Nanobody variants against the Cas2 endoribonuclease

This site on the CRISPR-associated endoribonuclease Cas2 from Actinomycetes posed a problem of mixed chemistry. Its helices and neighbouring strands carry arginines, lysines and acidic residues interspersed with alanines, valines and aromatic rings. A binder has to cover such a surface without cutting charged groups off from water and leaving them unpaired.

Target sequence: MDLLVTYDVETVTPRGQRRLRKVAKTCEAYGHRVQQSVFEVVCRETDKVRLVAALQEVIDPAQDTIRIYRLPAHALDDVEHLGKPRLIEPRGALVI

Starting nanobody: AVQLQASGGGFVQPGGSLRLSCAASGFTDDLYPMDWFRQAPGKEREFVSEILIELDVTYYADSVKGRFTISRDNSKNTVYLQMNSLRAEDTATYYCAKSKPYVNYSERELYWGQGTQVTVSS

All structures and outcomes here were predicted by a structural model and remain unverified by experiment. Each mutant was made from the best design so far, the incumbent, and compared with it. The first incumbent was the starting nanobody, which could not be placed on Cas2 with confidence.

The mutant carrying L52R, E54I and R108G ranked lower than the start. Neither design had a reliable pose, so contacts could not explain the effect of these edits in the CDR2 and CDR3 loops.

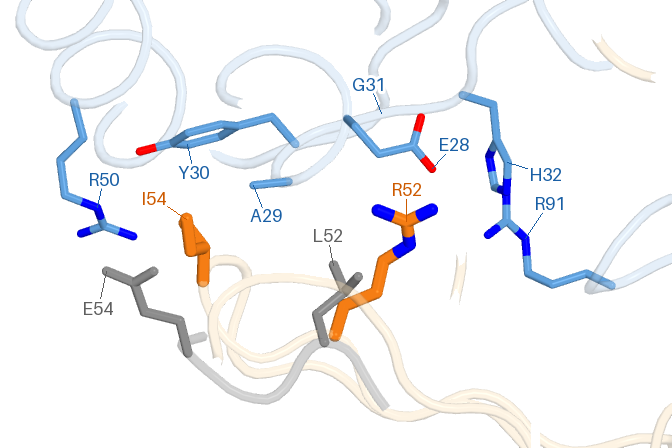
L52R and E54I near target Glu28 to His32, Arg50 and Arg91, with the old binder laid onto the new pose, old side chains gray, new ones orange and target residues blue. Throughout, dashed lines are the polar contacts of just the one model drawn; a bond that most other predictions lack is treated as absent in the text.

L55V, in CDR2, came out ahead in the prediction and became the incumbent. The nanobody now had a credible pose, with its Val55 against target Lys22. The shorter, branched valine may have fitted better beside the lysine's hydrocarbon stem, though there was no dependable leucine pose for comparison.

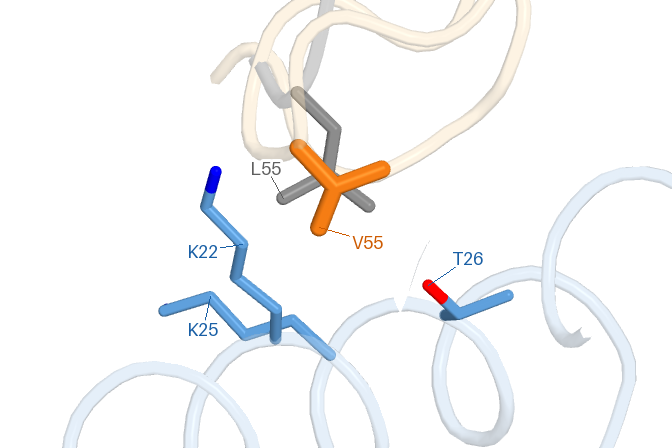
L55V beside target Lys22, Lys25 and Thr26.

With E54L, predicted affinity fell sharply. Binder Glu54, in CDR2, had lain against target Lys25 and formed a salt bridge with it, whereas the mutant could not be placed reliably. Leucine offers packing but cannot pair with a positive charge, which suggested that the carboxylate mattered here.

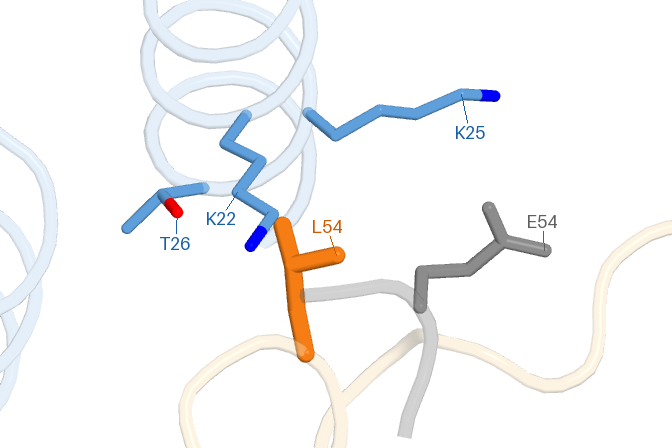
E54L with target Lys22, Lys25 and Thr26.

L31I, N104G and L110Y together ranked higher and were carried forward. In CDR1, Ile31 kept leucine's contact with target Glu28 but not with Lys25. In CDR3, Gly104 made a backbone hydrogen bond to target His32, which asparagine had only grazed, and Tyr110 brushed target Arg50 where leucine had lacked a steady partner. Elsewhere, binder Asp35 gained a salt bridge to target Arg50, while binder Arg108 lost one to target Asp47. No single edit could be credited.

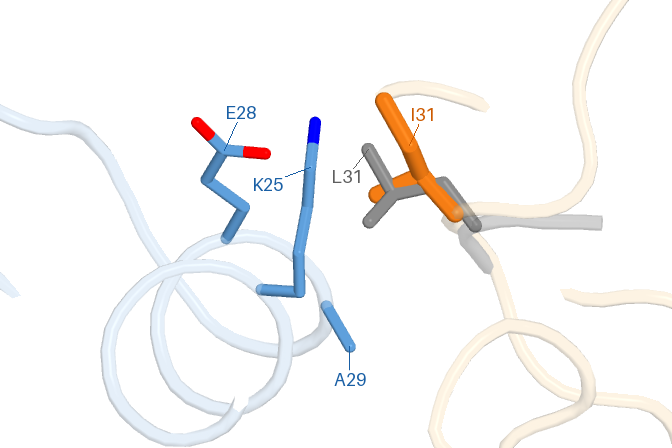
L31I next to target Lys25, Glu28 and Ala29.

Y102D, in CDR3, raised predicted affinity and was kept. The tyrosine had rested on target Tyr30 and His32 and hydrogen-bonded to the backbone of Ala29 and Tyr30. With aspartate the pose shifted, and the position made a backbone hydrogen bond to target His32. Removing the bulky ring may have let the loop settle better against that strand, since no salt bridge appeared for the new charge.

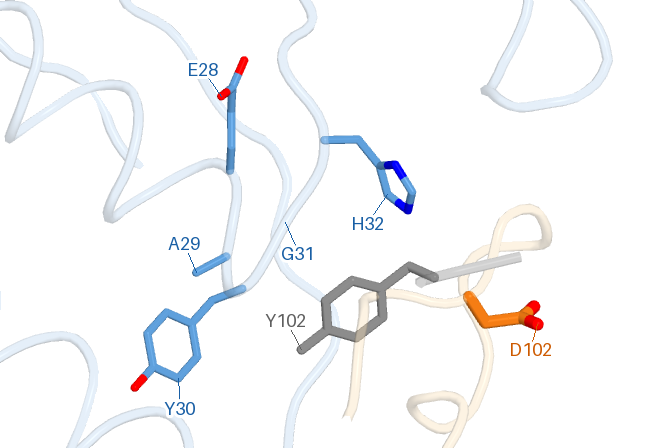
Y102D alongside target residues Glu28 to His32.

The combination of I31W, P33V and S106Y came out behind in the prediction. In CDR1, Trp31 touched target Glu28 and Ala29, where isoleucine had touched Lys25 and Glu28, and Val33 kept proline's contact with Ala29. In CDR3, Tyr106 only skimmed target Val42, as serine had. Binder Leu52 also lost its contact with target Tyr30. The added bulk seemed to buy little packing.

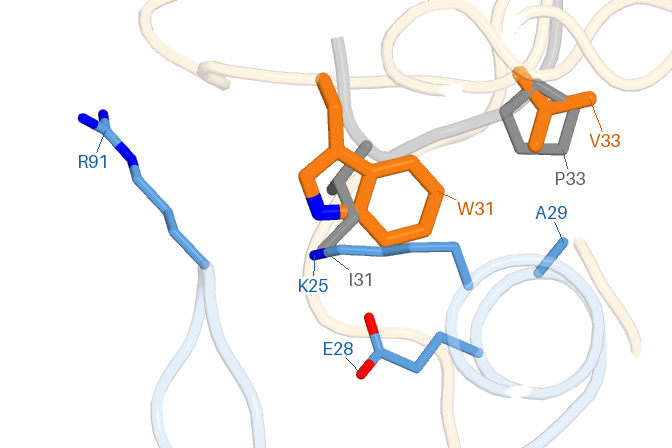
I31W and P33V near target Lys25, Glu28, Ala29 and Arg91, with the old binder laid onto the new pose.

Predicted affinity rose with Y32H and G104N, and this mutant took over as incumbent. Binder His32, in CDR1, kept tyrosine's packing against target Ala29 and added a hydrogen bond to the backbone of Glu28. The restored Asn104, like glycine in the preceding incumbent, had no lasting contact. Binder Glu54 switched its salt bridge from target Lys25 to Arg21. The histidine's hydrogen bond was a plausible source of the gain, but that edit was not tested alone.

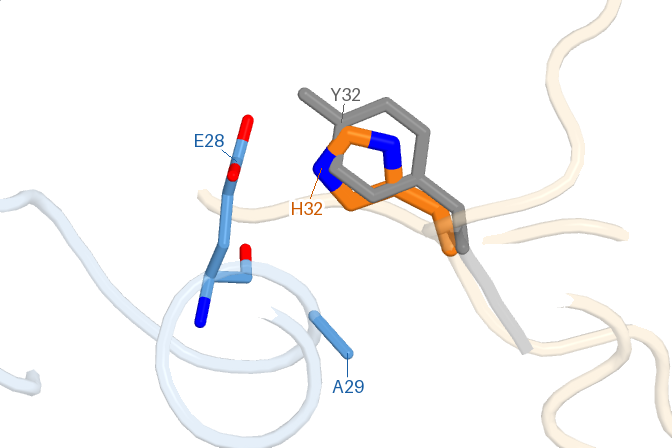
Y32H beside target Glu28 and Ala29.

P101N with N104R, both in CDR3, ranked lower. Binder Pro101 had lain along target Ala29 to His32. Asparagine there hydrogen-bonded to target His32 and the Tyr30 backbone but packed only against His32, while Arg104 reached target His32 and Ile88. Meanwhile, the hydrogen bond from binder His32 to target Glu28 disappeared. The new contacts may not have repaid the loss of that bond and of proline's fit and rigidity.

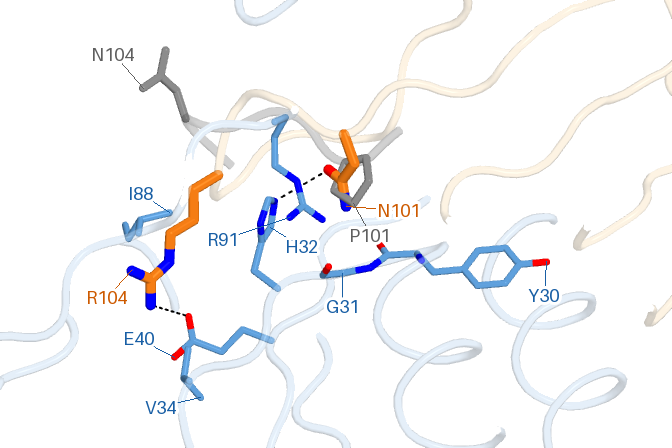
P101N and N104R among target Tyr30, Gly31, His32, Val34, Glu40, Ile88 and Arg91.

H32M lowered predicted affinity. Methionine still lay against target Ala29, but its side chain cannot donate a hydrogen bond, and the bond to the Glu28 backbone was lost. So was the bridge from binder Glu54 to target Arg21, although bridges formed to target Arg50 and Asp47. Together with the earlier tyrosine, this suggested that packing alone served the position less well than a suitably placed donor.

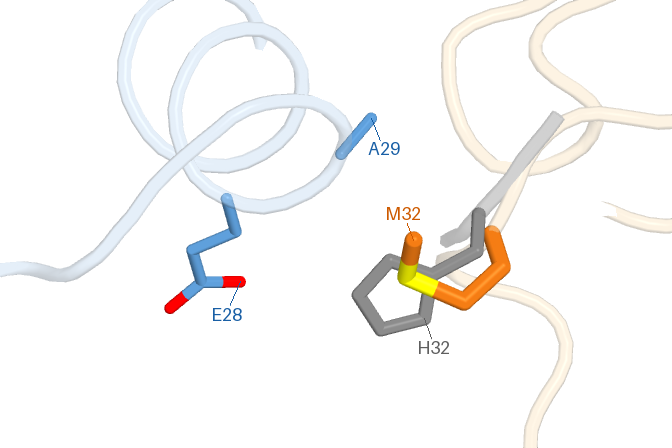
H32M next to target Glu28 and Ala29.

The Y105S mutant fell behind the incumbent in the prediction. Tyr105, in CDR3, had nestled against target His32, Glu40, Val42 and Leu76 and hydrogen-bonded to Glu40. Serine hardly reached Val42, and the pose shifted. It retained a hydroxyl but probably lacked the length to deliver it to the glutamate and the surface to cover this patch.

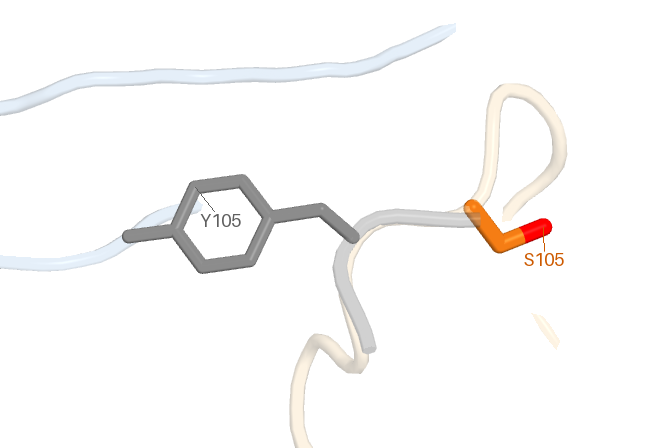
Y105S, with the old binder laid onto the new pose and no target residue near enough to be drawn.

L52D and S106G together ranked far lower. Binder Leu52 had leaned on target Tyr30 and binder Ser106 had just reached Val42, but the mutant had no trustworthy pose. A carboxylate is costly to bury against an aromatic ring, and glycine can loosen a loop, so either edit could have contributed.

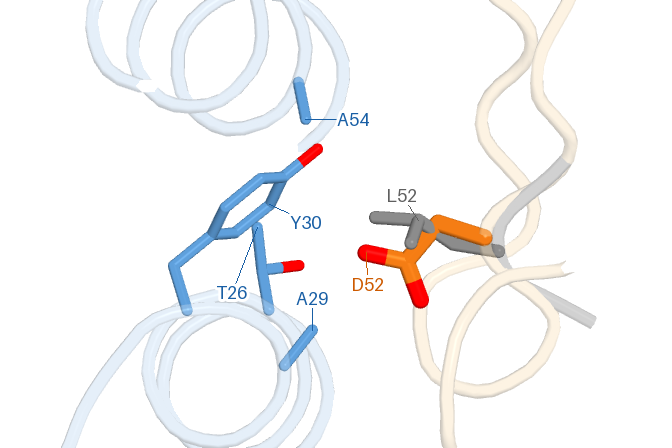
L52D near target Thr26, Ala29, Tyr30 and Ala54, with the mutant laid onto the earlier design's pose.

I31V left predicted affinity about the same, and the incumbent stayed. Isoleucine had contacted target Lys25, Glu28 and Ala29, while valine, one carbon smaller, touched only Glu28. The extra reach apparently counted for little.

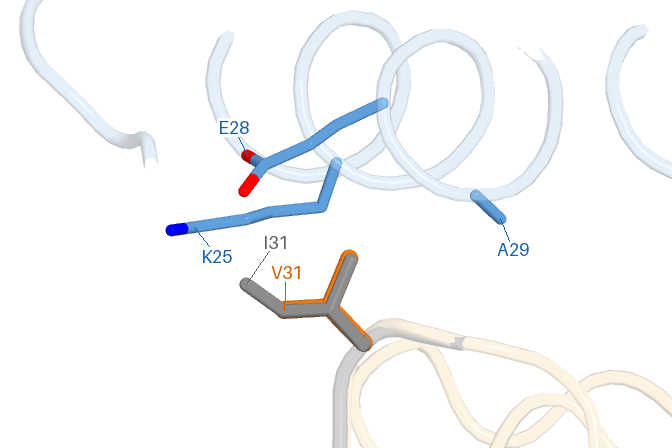
I31V with target Lys25, Glu28 and Ala29.

The CDR3 edits P101N, V103Q and R108N brought a large fall in predicted affinity. In the incumbent, Pro101 had covered target Ala29 to His32, Val103 had touched target Ala93, and Arg108 had rested on target Tyr30 while hydrogen-bonding to the Ala29 backbone. The mutant could not be placed with confidence. Polar amides may have been poor substitutes for that packing and for arginine's reach, but their effects could not be separated.

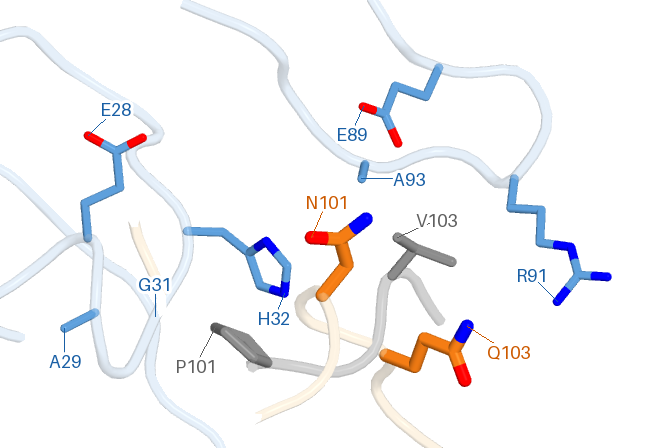
V103Q and P101N near target Glu28, Ala29, Gly31, His32 and Ala93, with the mutant laid onto the earlier design's pose.

N104G with R108G came out far behind in the prediction, and no dependable pose remained. Binder Asn104 had made no steady contact, and glycine had been tolerated there earlier. Losing Arg108's hold on target Ala29 and Tyr30 was therefore the likelier cause, although two glycines together may also have made CDR3 too flexible.

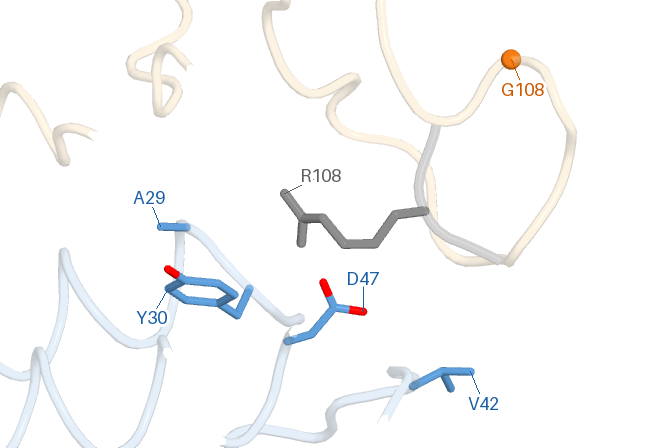
R108G near target Ala29, Tyr30, Val42 and Asp47, with the mutant laid onto the earlier design's pose.

A mutant combining I31E, L52I and Y59V ranked lower. Binder Glu31 kept none of isoleucine's steady contacts, perhaps because target Glu28 repelled it. In CDR2, Ile52 met target Thr26 and Ala29 instead of Tyr30, and Val59 met target Arg50 and Ala54, where tyrosine had covered Arg50 and Ala53. Binder His32 also lost its hold on target Glu28 and Ala29. Any of the edits might have been responsible.

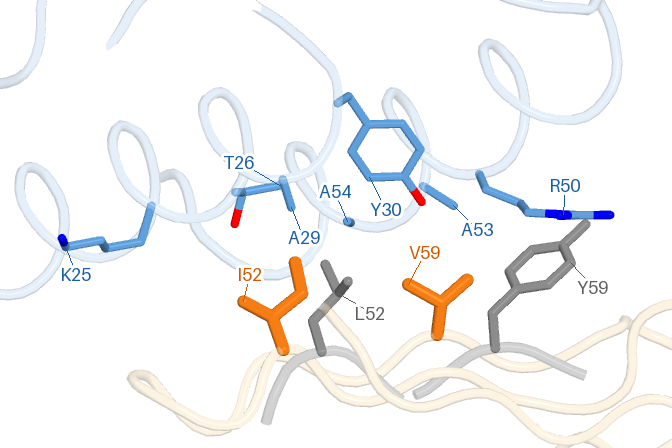
Y59V and L52I among target Lys25, Thr26, Ala29, Tyr30, Arg50, Ala53 and Ala54.

Predicted affinity fell with E54Q and N104Q. Binder Gln54 still lay against target Lys25 but lacked glutamate's salt bridge to Arg21, and Gln104 gained only a glancing contact with target His32. The hydrogen bond from binder His32 to target Glu28 was also lost. Although the edits came together, a need for negative charge at binder position 54 fitted this result as well as those with leucine and isoleucine.

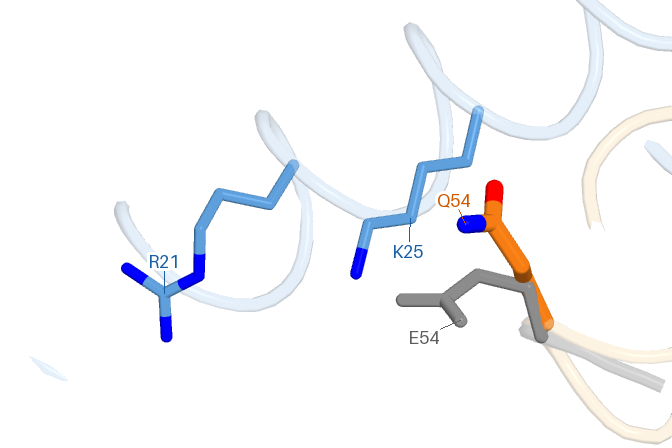
E54Q beside target Arg21 and Lys25.

The best design overall was the incumbent established by Y32H and G104N. It differed from the start by L31I, Y32H, L55V, Y102D and L110Y, ranked far higher, and had a confidently predicted interface.

Final nanobody: AVQLQASGGGFVQPGGSLRLSCAASGFTDDIHPMDWFRQAPGKEREFVSEILIEVDVTYYADSVKGRFTISRDNSKNTVYLQMNSLRAEDTATYYCAKSKPDVNYSEREYYWGQGTQVTVSS

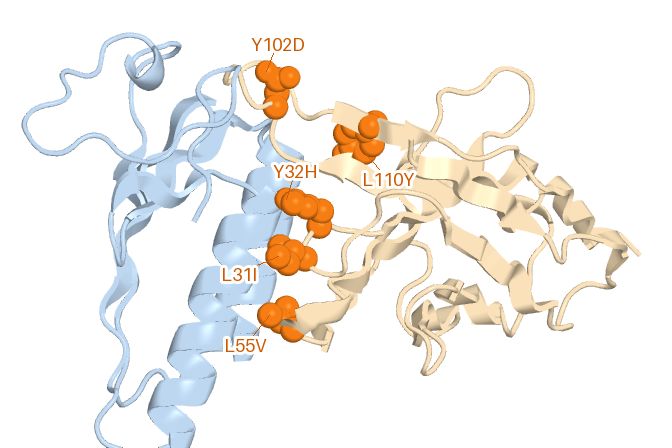
The whole final complex, with the target pale blue, the binder pale orange and the side chains that differ from the start as orange spheres.

The predictions favored a binder that surrounded target Glu28 to His32 with close packing and hydrogen bonds to the backbone. On the binder, that meant a branched nonpolar residue at 31, either isoleucine or valine, histidine as a donor at 32, and aspartate rather than tyrosine at 102. Binder Leu52, Pro101 and Arg108 also covered this stretch, though they were changed only alongside other edits. On the neighbouring strand patch, binder Tyr105 supplied a large ring and a hydroxyl that reached target Glu40.

Along the basic helix bearing target Arg21, Lys22 and Lys25, the predictions favored a negatively charged glutamate at binder position 54 and a compact valine at 55. In the final model, binder Phe47, Glu50 and Tyr59 also gathered around target Arg50, and binder Glu107 paired with target Arg44. The clearest binder edits to avoid were those that removed the charge at 54, the donor at 32 or the ring at 105. Combined edits also argued, less directly, against charge at 31 or 52, extra bulk at 31, replacing Pro101 and shortening Arg108.